A binder for this bacterial NlpC/P60 domain-containing protein faces a chemical problem: the site mixes nonpolar side chains with charged and polar ones, spread over helices, strands and loops. Covering nonpolar surface is generally favorable, while taking water away from a charge has a cost that a partner must repay.

The target sequence is: MWGGNSAKGCDCSGFVQTVYKANGIQLPRDARQQALKGKQIIPADDFSNVEPGDLLFFGTGNRITHVGLSLGGYRFIHQDSEVRLSSFDEHDPDFSAYRKRTFKRIQRILK

The starting binder, an 80-residue minibinder, is: MSLEEQEKKLKELKKKEKEIEDPEQRKDFKRDLKIAEDLFKIAKKLEKKKGKSRRDREVKTLIPLIARLIPVMYKQYLNQ

Here is the predicted structure of the unmutated complex.
């Protein structure tokens, strides 16, 4: 069986790239490369220090397979078949247990 | 730029797809346009929920983003 998924050409990372291009910032096309940019943010338990524009990375094991764009706090927007809102807050109608379970880290590109 | 004006501009952009001769550039244009259209749909849905909710703040984040995407697409793909 052929190993590994590539994030290359993934719509999720293309979405982030497009958003940042609109802000005059070039990002790599691949989510794994995007995960190396900026400064890592260690979120508070309630995500109060997560700001709009922060990038949320998701995956399995040590592999990054998905990226989303924070709207601040628990809520984020991402291309996941379509552009959609999701949340880590269990009481939010946009709650995604899968994305909460696979969440890996946060990077801040905007200073 | 209002969401109504953004909708008009996005429709104008869509009509310009055929002016992009390079297949890879056209593919990238289609992707960027789809993203902008999806953001617009989300912002429009959220705007209909009036008040000072968190969703109202999210519309105020999305409106300027869409507004910035439009001229970037003209410049990048259409030399305008």
């Amino acid at each position: 069986m052929w190993g590994g998924n590539s994030a290359k050409g993934c719509d999720c990372s293309g979405f982030v790239q497009t958003v940042y291009k609109a802000n005059g910032i070039q990002l790599p096309r691949d989510a794994r490369q995007q995960a190396l940019k900026g400064k890592q943010i260690i979120p508070a338990d309630d995500f109060s220090n997560v700001e709009p524009g922060d990038l949320l990375f998701f995956g399995t094991g040590n592999r990054i397979t998905h990226v989303g764009l924070s709207l601040g706090g628990y809520r984020f927007i991402h291309q996941d078949s379509e552009v959609r809102l999701s949340s880590f807050d269990e009481h939010d109608p946009d709650f995604s247990a899968y994305r909460k379970r696979t969440f890996k880290r946060i990077q801040r590109i905007l200073k | 730029m209002s969401l109504e004006e953004q909708e008009k501009k996005l429709k104008e952009l869509k009509k310009k797809e055929k002016e992009i001769e390079d297949p890879e550039q056209r593919k990238d244009f289609k992707r960027d346009l789809k993203i902008a259209e999806d953001l617009f749909k989300i912002a429009k849905k959220l705007e209909k929920k009036k008040g000072k909710s968190r969703r109202d703040r999210e519309v105020k984040t999305l409106i300027p983003l869409i507004a910035r995407l439009i001229p970037v697409m003209y410049k990048q793909y259409l030399n305008q």

All structures and binding outcomes here are predictions from modeled interfaces, not measurements. Each mutant is compared with the parent sequence, meaning the best design so far. Mutations are always in the binder, whose second and third helices face the target.

Imagine a mutant with lysine in place of Arg54 and methionine in place of Val72. How does its affinity compare?

Prediction: Much higher, and this becomes the parent sequence. In the binder's loop, Arg54 sits near the target's like-charged Arg75, whereas Lys54 makes no lasting contact. On the third helix, Val72 only grazes the target's Lys21 and Ala22, while the longer methionine rests against both. Less repulsion and fuller packing may both contribute.

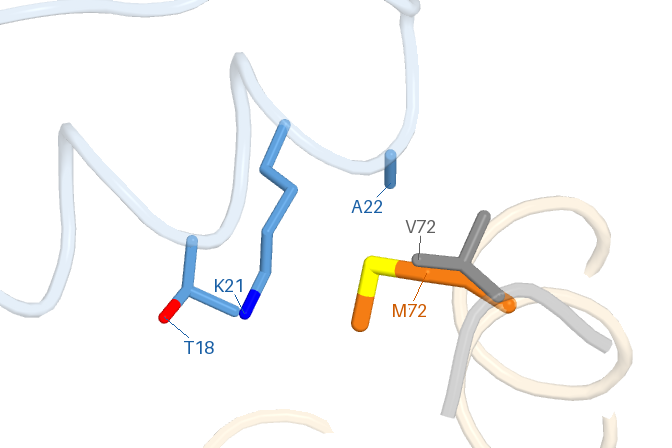
Methionine in place of Val72 near the target's Thr18, Lys21 and Ala22, with the old side chain gray, the new one orange and target residues blue. In every panel, a dashed line is a polar contact in that particular model; the text counts only contacts that most of the models share.

Is binding better with asparagine in place of Asp38, methionine in place of Leu39 and phenylalanine in place of Leu65?

Prediction: No, it is worse. Asn38 stays against the target's Val83. Met39 keeps the target's Phe15 but trades Ile77 for Val19, and Phe65 adds the target's Leu69 to its Val19 contact. Elsewhere, binder Thr61 and Leu62 gain contacts and Gln76 loses one. These exchanges do not clearly explain the decline.

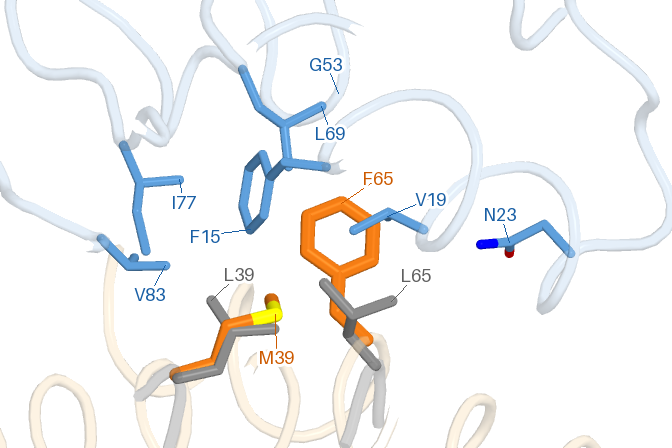
Methionine in place of Leu39 and phenylalanine in place of Leu65, near the target's Phe15, Val19, Leu69 and Ile77.

How would you rate glutamine in place of Arg31, asparagine in place of Asp32 and leucine in place of Arg68?

Prediction: Very harmful, most likely. In the parent sequence, Arg31 lies near the target's positive Lys21 and Arg29, Asp32 bonds to its Thr18 and Lys21, and Arg68 leans on its Ala22. The mutant cannot be placed reliably, so the cause is unresolved.

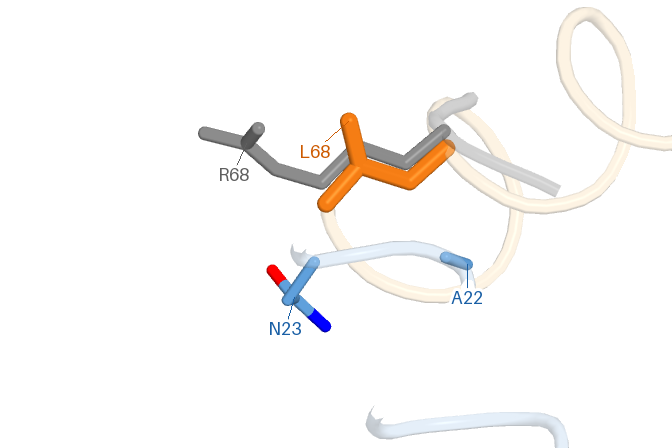
Leucine in place of Arg68, with the target's Ala22 and Asn23.

What happens to affinity with aspartate in place of Ile35, tyrosine in place of Ile42 and glutamine in place of Leu69?

Prediction: It falls sharply, and no dependable binding arrangement emerges. Ile35 normally covers the target's Phe15 and Thr18, Ile42 its strand residues Ile77, Val83, Arg84 and Leu85, and binder Leu69 its Ala22. Putting charged or polar groups on this largely nonpolar face is plausibly costly.

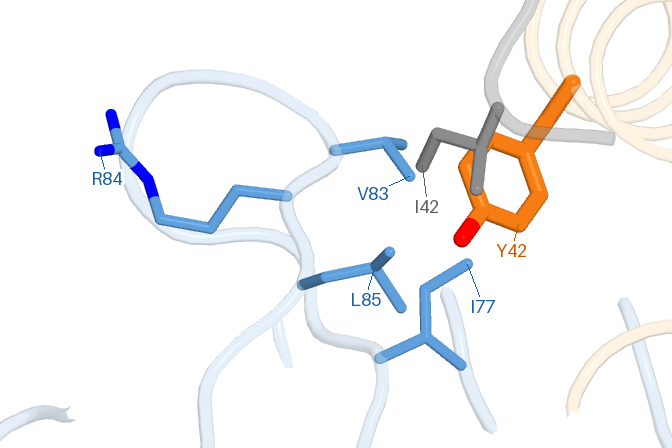
Tyrosine in place of Ile42, with the target's Ile77, Val83, Arg84 and Leu85.

Does glutamine in place of Glu58 improve binding?

Prediction: No, it weakens it. Glu58, on the third helix, lies against the target's Leu71 and forms a salt bridge with its Arg75. Glutamine still touches and hydrogen-bonds to Arg75, but loses Leu71 and the charge pairing. With shape nearly unchanged, the negative charge appears to matter.

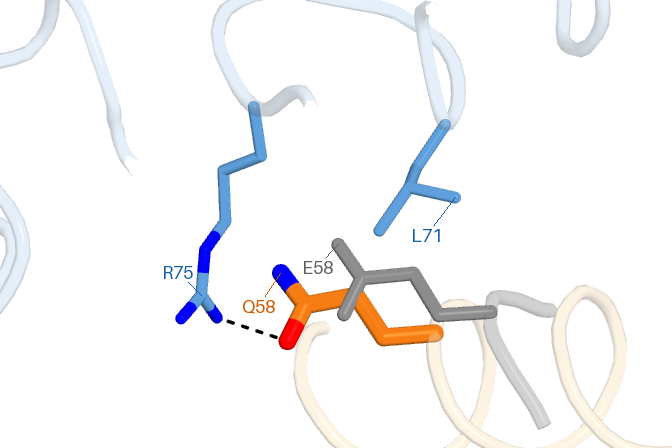
Glutamine in place of Glu58, with the target's Leu71 and Arg75.

How does tryptophan in place of Arg31 rate as a mutation?

Prediction: Beneficial, most likely, and it is carried forward. This second-helix position no longer holds a positive charge near the target's Lys21 and Arg29. Instead, the indole lies against the target's Trp2, Asp11 and Gly14 and hydrogen-bonds to Thr18. Glycine has no side chain, which probably lets a broad, flat ring settle close to the target helix.

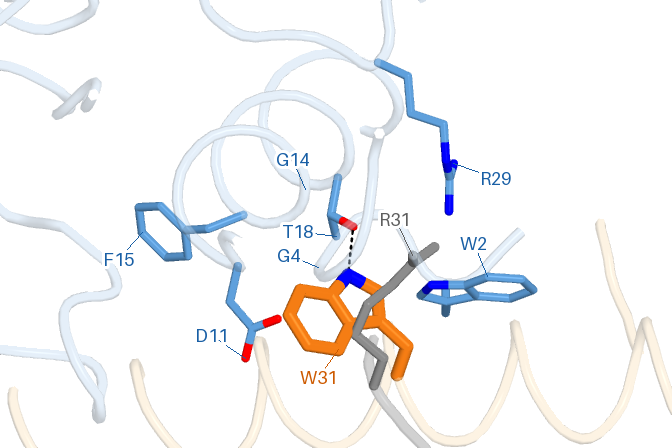
Tryptophan in place of Arg31, with the target's Trp2, Asp11, Gly14, Thr18 and Arg29.

Suppose a mutant has glutamate in place of Asp28 and tyrosine in place of Trp31. How does its affinity compare?

Prediction: Lower than the parent sequence's. Neither acid at position 28 holds a target contact. Tyr31 stays on the target's Gly14 and hydrogen-bonds to the backbone of Asp11 and Phe15, but gives up Trp2 and the Thr18 bond. Reduced ring coverage is the likelier cause.

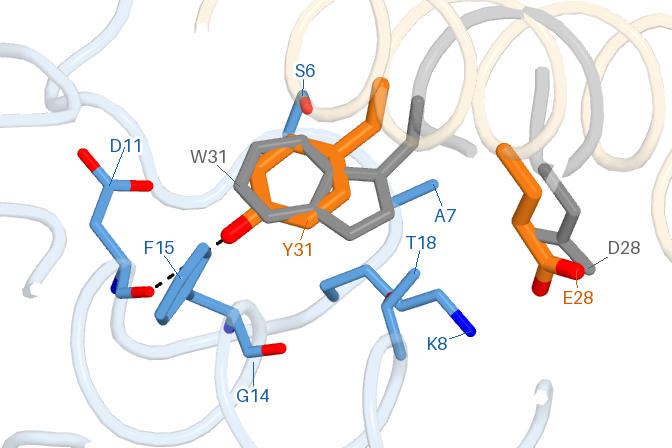
Tyrosine in place of Trp31 and glutamate in place of Asp28, with the target's Asp11, Gly14, Phe15 and Thr18.

Is binding better with leucine in place of Ile35, glutamine in place of Arg68 and valine in place of Leu69?

Prediction: No, it is far worse. Leu35 still meets the target's Phe15 and Thr18, and Val69 its Ala22, while Gln68 touches its Ala22 and Asn23 without arginine's hydrogen bond. The binder shifts, however, and Trp31 and Asp32 lose their bonds to the target helix. Even conservative changes of shape may unseat a binder.

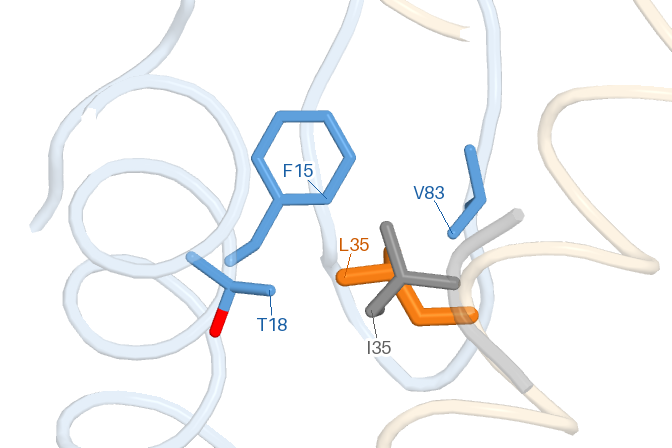
Leucine in place of Ile35, with the target's Phe15, Thr18 and Val83.

What is your verdict on asparagine in place of Asp32, tryptophan in place of Ile42 and lysine in place of Leu46?

Prediction: Probably very harmful. The mutant has no trustworthy modeled position. Asp32 loses the charge that pairs with the target's Lys21, while Ile42 and Leu46, both against the target's Leu85, become bulky and charged respectively. Disrupted strand packing is one possible explanation.

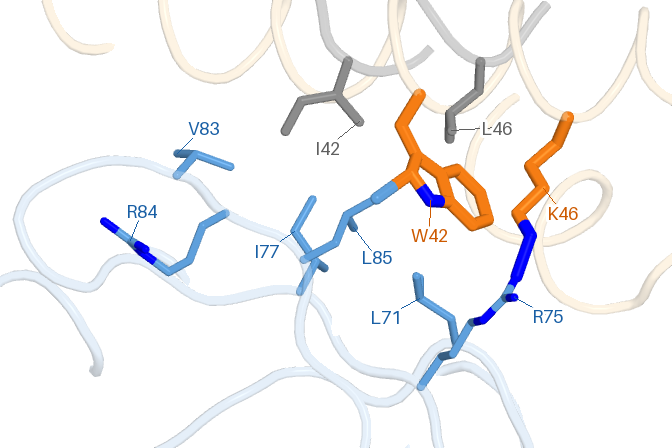
Tryptophan in place of Ile42 and lysine in place of Leu46, with the target's Ile77, Val83 and Leu85.

How does affinity respond to glutamate in place of Lys27 and aspartate in place of Gln76?

Prediction: It is roughly unchanged, and the parent sequence stays. Lys27 only brushes the target's Trp2, while Gln76 touches and hydrogen-bonds to its Lys21. Neither new acid keeps a partner, and binder Asp32 loses its bond to the target's Thr18. These interactions seem dispensable.

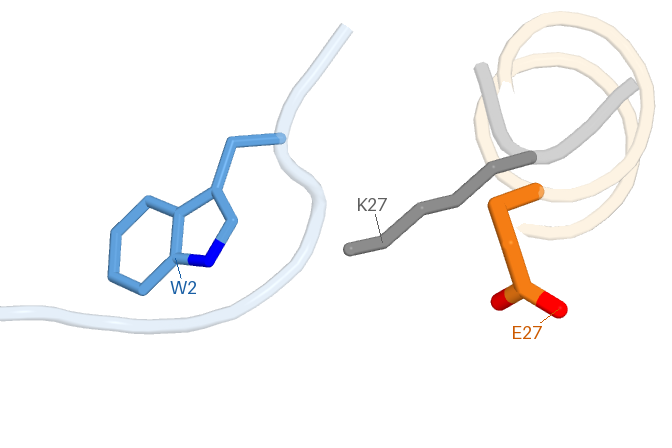
Glutamate in place of Lys27, with the target's Trp2.

Does tryptophan in place of the binder's Leu69 improve binding?

Prediction: No, it is much worse. Leucine rests on the target's Ala22, whereas tryptophan lies against Thr18 and Val19. New contacts appear elsewhere, but binder Trp31 and Asp32 lose their bonds to the target's Thr18, and Asp32 its salt bridge. The ring probably disturbs a fit that suits leucine's particular size and shape.

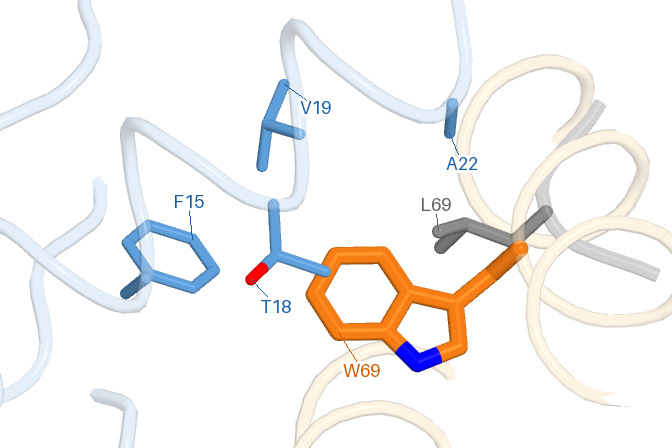
Tryptophan in place of binder Leu69, with the target's Phe15, Thr18, Val19 and Ala22.

How would you rate tyrosine in place of Asp28, proline in place of Ile42 and valine in place of Gln76?

Prediction: Severely harmful, most likely. Tyr28 gains only a glancing touch on the target's Gly4 and Asn5, and Val76 lets go of its Lys21. Pro42 keeps the target's Leu85 but loses Ile77 and Val83. Proline also lacks the backbone hydrogen that a helix needs, making it the leading suspect.

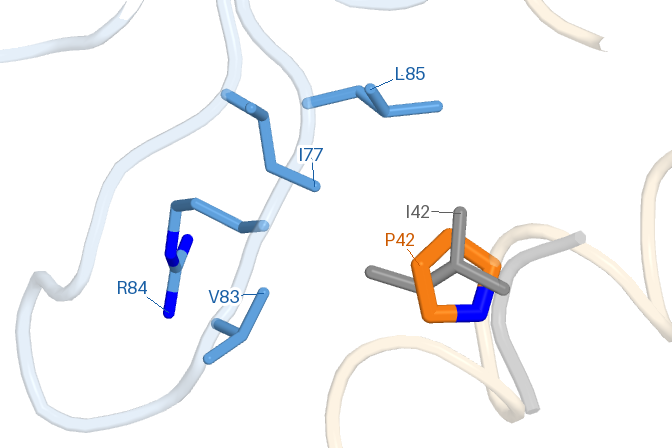
Proline in place of Ile42, with the target's Ile77, Val83, Arg84 and Leu85.

Picture methionine in place of Leu46 and tryptophan in place of Glu58. How does affinity compare?

Prediction: It is lower. Met46 retains the contact with the target's Leu85. Trp58 spreads across the target's Leu71, Arg75 and Leu85, but cannot form a salt bridge. As with glutamine, losing the acid opposite Arg75 may be the cost, although methionine could share responsibility.

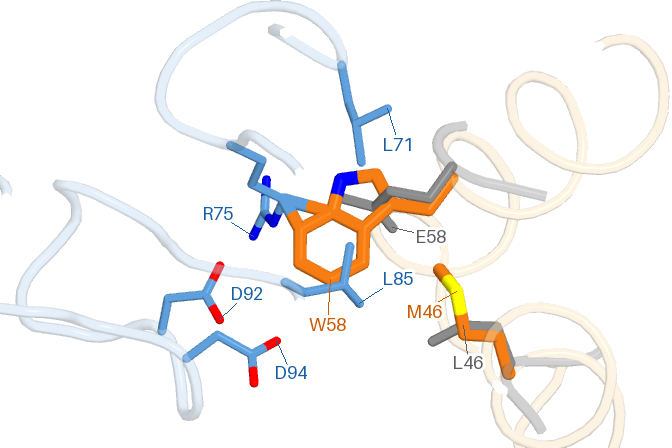
Tryptophan in place of Glu58 and methionine in place of Leu46, with the target's Leu71, Arg75 and Leu85.

Is binding better with aspartate in place of Arg55 and leucine in place of Arg57?

Prediction: No, it is about the same, so neither is kept. Asp55 removes a loop charge that sits against the target's like-charged Arg75, without pairing with it. Leu57 turns arginine's fleeting contacts into packing against the target's Pro52, Leu71 and Gly72. The contacts do not explain why these apparent gains bring nothing.

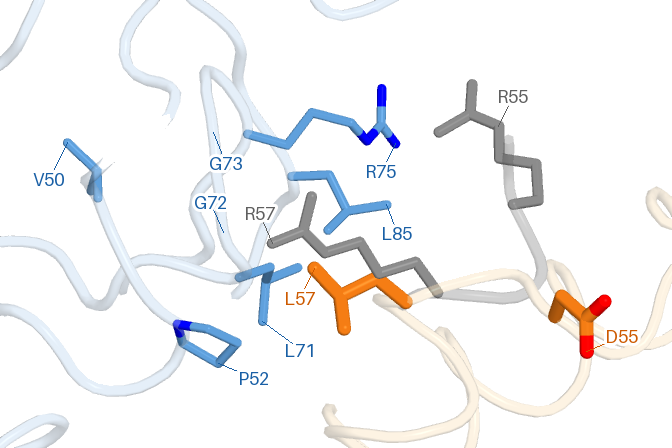
Leucine in place of Arg57 and aspartate in place of Arg55, with the target's Pro52, Leu71, Gly72 and Arg75.

How do leucine in place of Trp31, asparagine in place of Arg57 and glutamate in place of Gln76 rate together?

Prediction: Harmful, most likely. Leu31 reaches only the target's Cys10, abandoning tryptophan's partners. Asn57 has no stable contact, and Glu76 scarcely reaches the target's Lys21. Since positions 57 and 76 tolerate other changes, the missing indole is the probable cause.

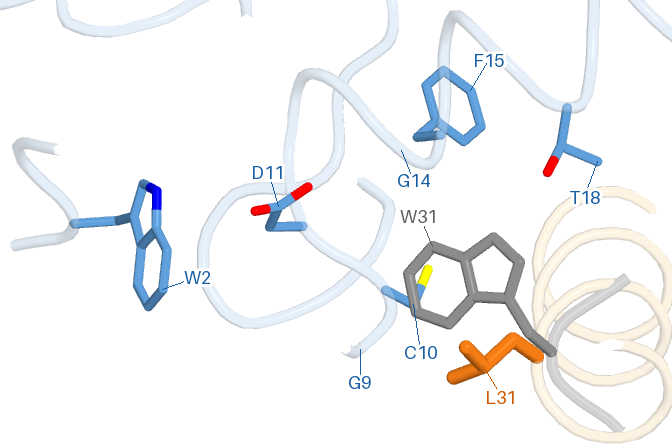
Leucine in place of Trp31, with the target's Trp2, Cys10, Asp11, Gly14 and Thr18.

What becomes of affinity with glutamate in place of Asp28, isoleucine in place of Asp32 and arginine in place of Lys45?

Prediction: It is higher, and this mutant becomes the parent sequence. Glu28 remains unengaged. Ile32 rests on the target's Thr18, giving up aspartate's hydrogen bond there and its salt bridge to Lys21. Arg45 forms a salt bridge with the target's Asp94, where lysine has no regular partner. Binder Ile35 and Asp38 gain contacts with the target's Val83, while Trp31 loses its Thr18 bond. Nonpolar cover and the new charge pair may both help, but neither is tested alone.

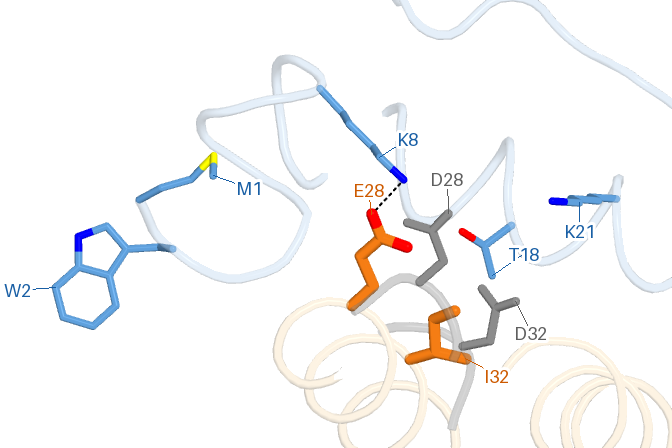
Isoleucine in place of Asp32 and glutamate in place of Asp28, with the target's Trp2, Thr18 and Lys21.

Does binding improve with tyrosine in place of Glu28, serine in place of Trp31 and isoleucine in place of Asp38?

Prediction: No, it is far worse, with no convincing placement of the binder. Glu28 has no contact to lose, but serine is probably too small to replace tryptophan over the target's Gly3, Asp11 and Gly14. Isoleucine's side chain also cannot reproduce Asp38's hydrogen bond to the target's Val83 backbone.

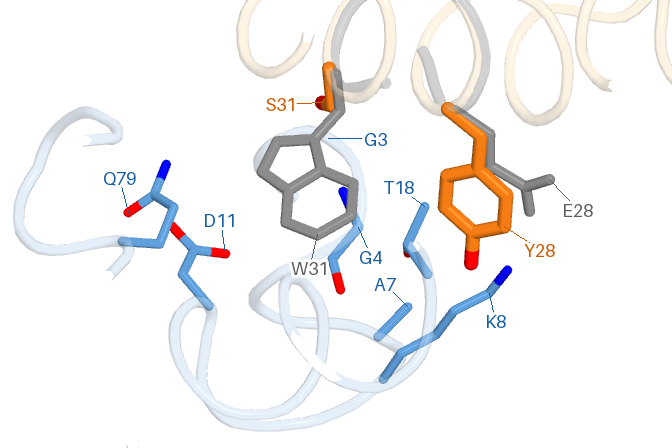
Serine in place of Trp31 and tyrosine in place of Glu28, overlaid on the parent sequence's pose, with the target's Gly3, Asp11 and Thr18.

How would you rate arginine in place of Lys16 and glutamate in place of Lys54?

Prediction: Neutral, most likely, and the parent sequence stands. Neither position 16, on the first helix, nor position 54, in the loop, holds a target contact before or after, which may explain why even a charge reversal makes little difference.

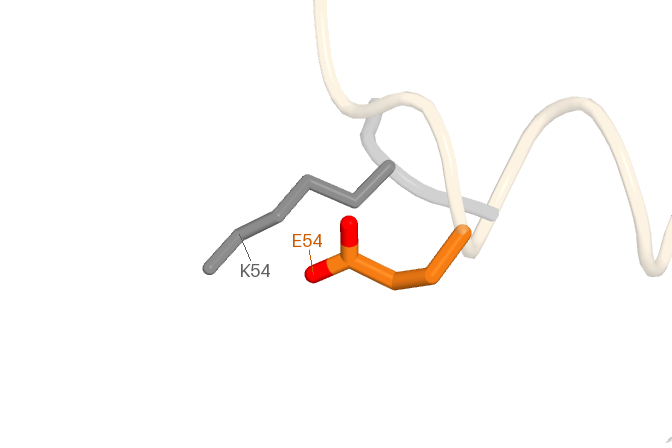
Glutamate in place of Lys54, with no target residue near enough to draw.

The best design overall carries Glu28, Trp31, Ile32, Arg45, Lys54 and Met72. Its modeled interface is confident, and it is predicted to bind far better than the starting binder.

The final sequence is: MSLEEQEKKLKELKKKEKEIEDPEQRKEFKWILKIAEDLFKIAKRLEKKKGKSKRDREVKTLIPLIARLIPMMYKQYLNQ

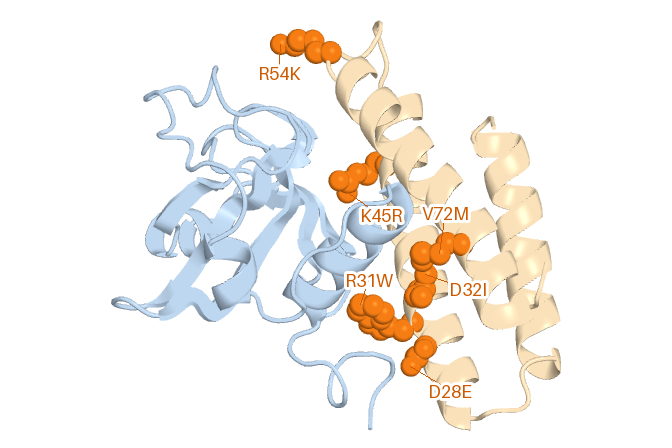
The final complex, with the target pale blue, the binder pale orange and side chains that differ from the start as orange spheres.

For this target, the predictions favor a nonpolar center with well-placed charges beside it. The clearest evidence supports tryptophan at binder position 31, over the target's Asp11 and Gly14; glutamate at 58, opposite its Arg75; and leucine over tryptophan at 69. Mutations tested in groups suggest keeping aliphatic residues at 35, 39, 42, 46 and 65, against the target's Phe15, Val19, Val83 and Leu85. They also support isoleucine at 32 on the target's Thr18, methionine at 72 on its Lys21 and Ala22, arginine at 45 beside its Asp94, and retaining Asp38 and Arg68 for their hydrogen bonds.

The predictions argue against shrinking the ring at 31, neutralizing 58, or putting charge, bulk or proline into the aliphatic center. Binder positions 16, 27, 54, 55, 57 and 76 appear more tolerant, and extra contacts alone do not ensure better predicted binding.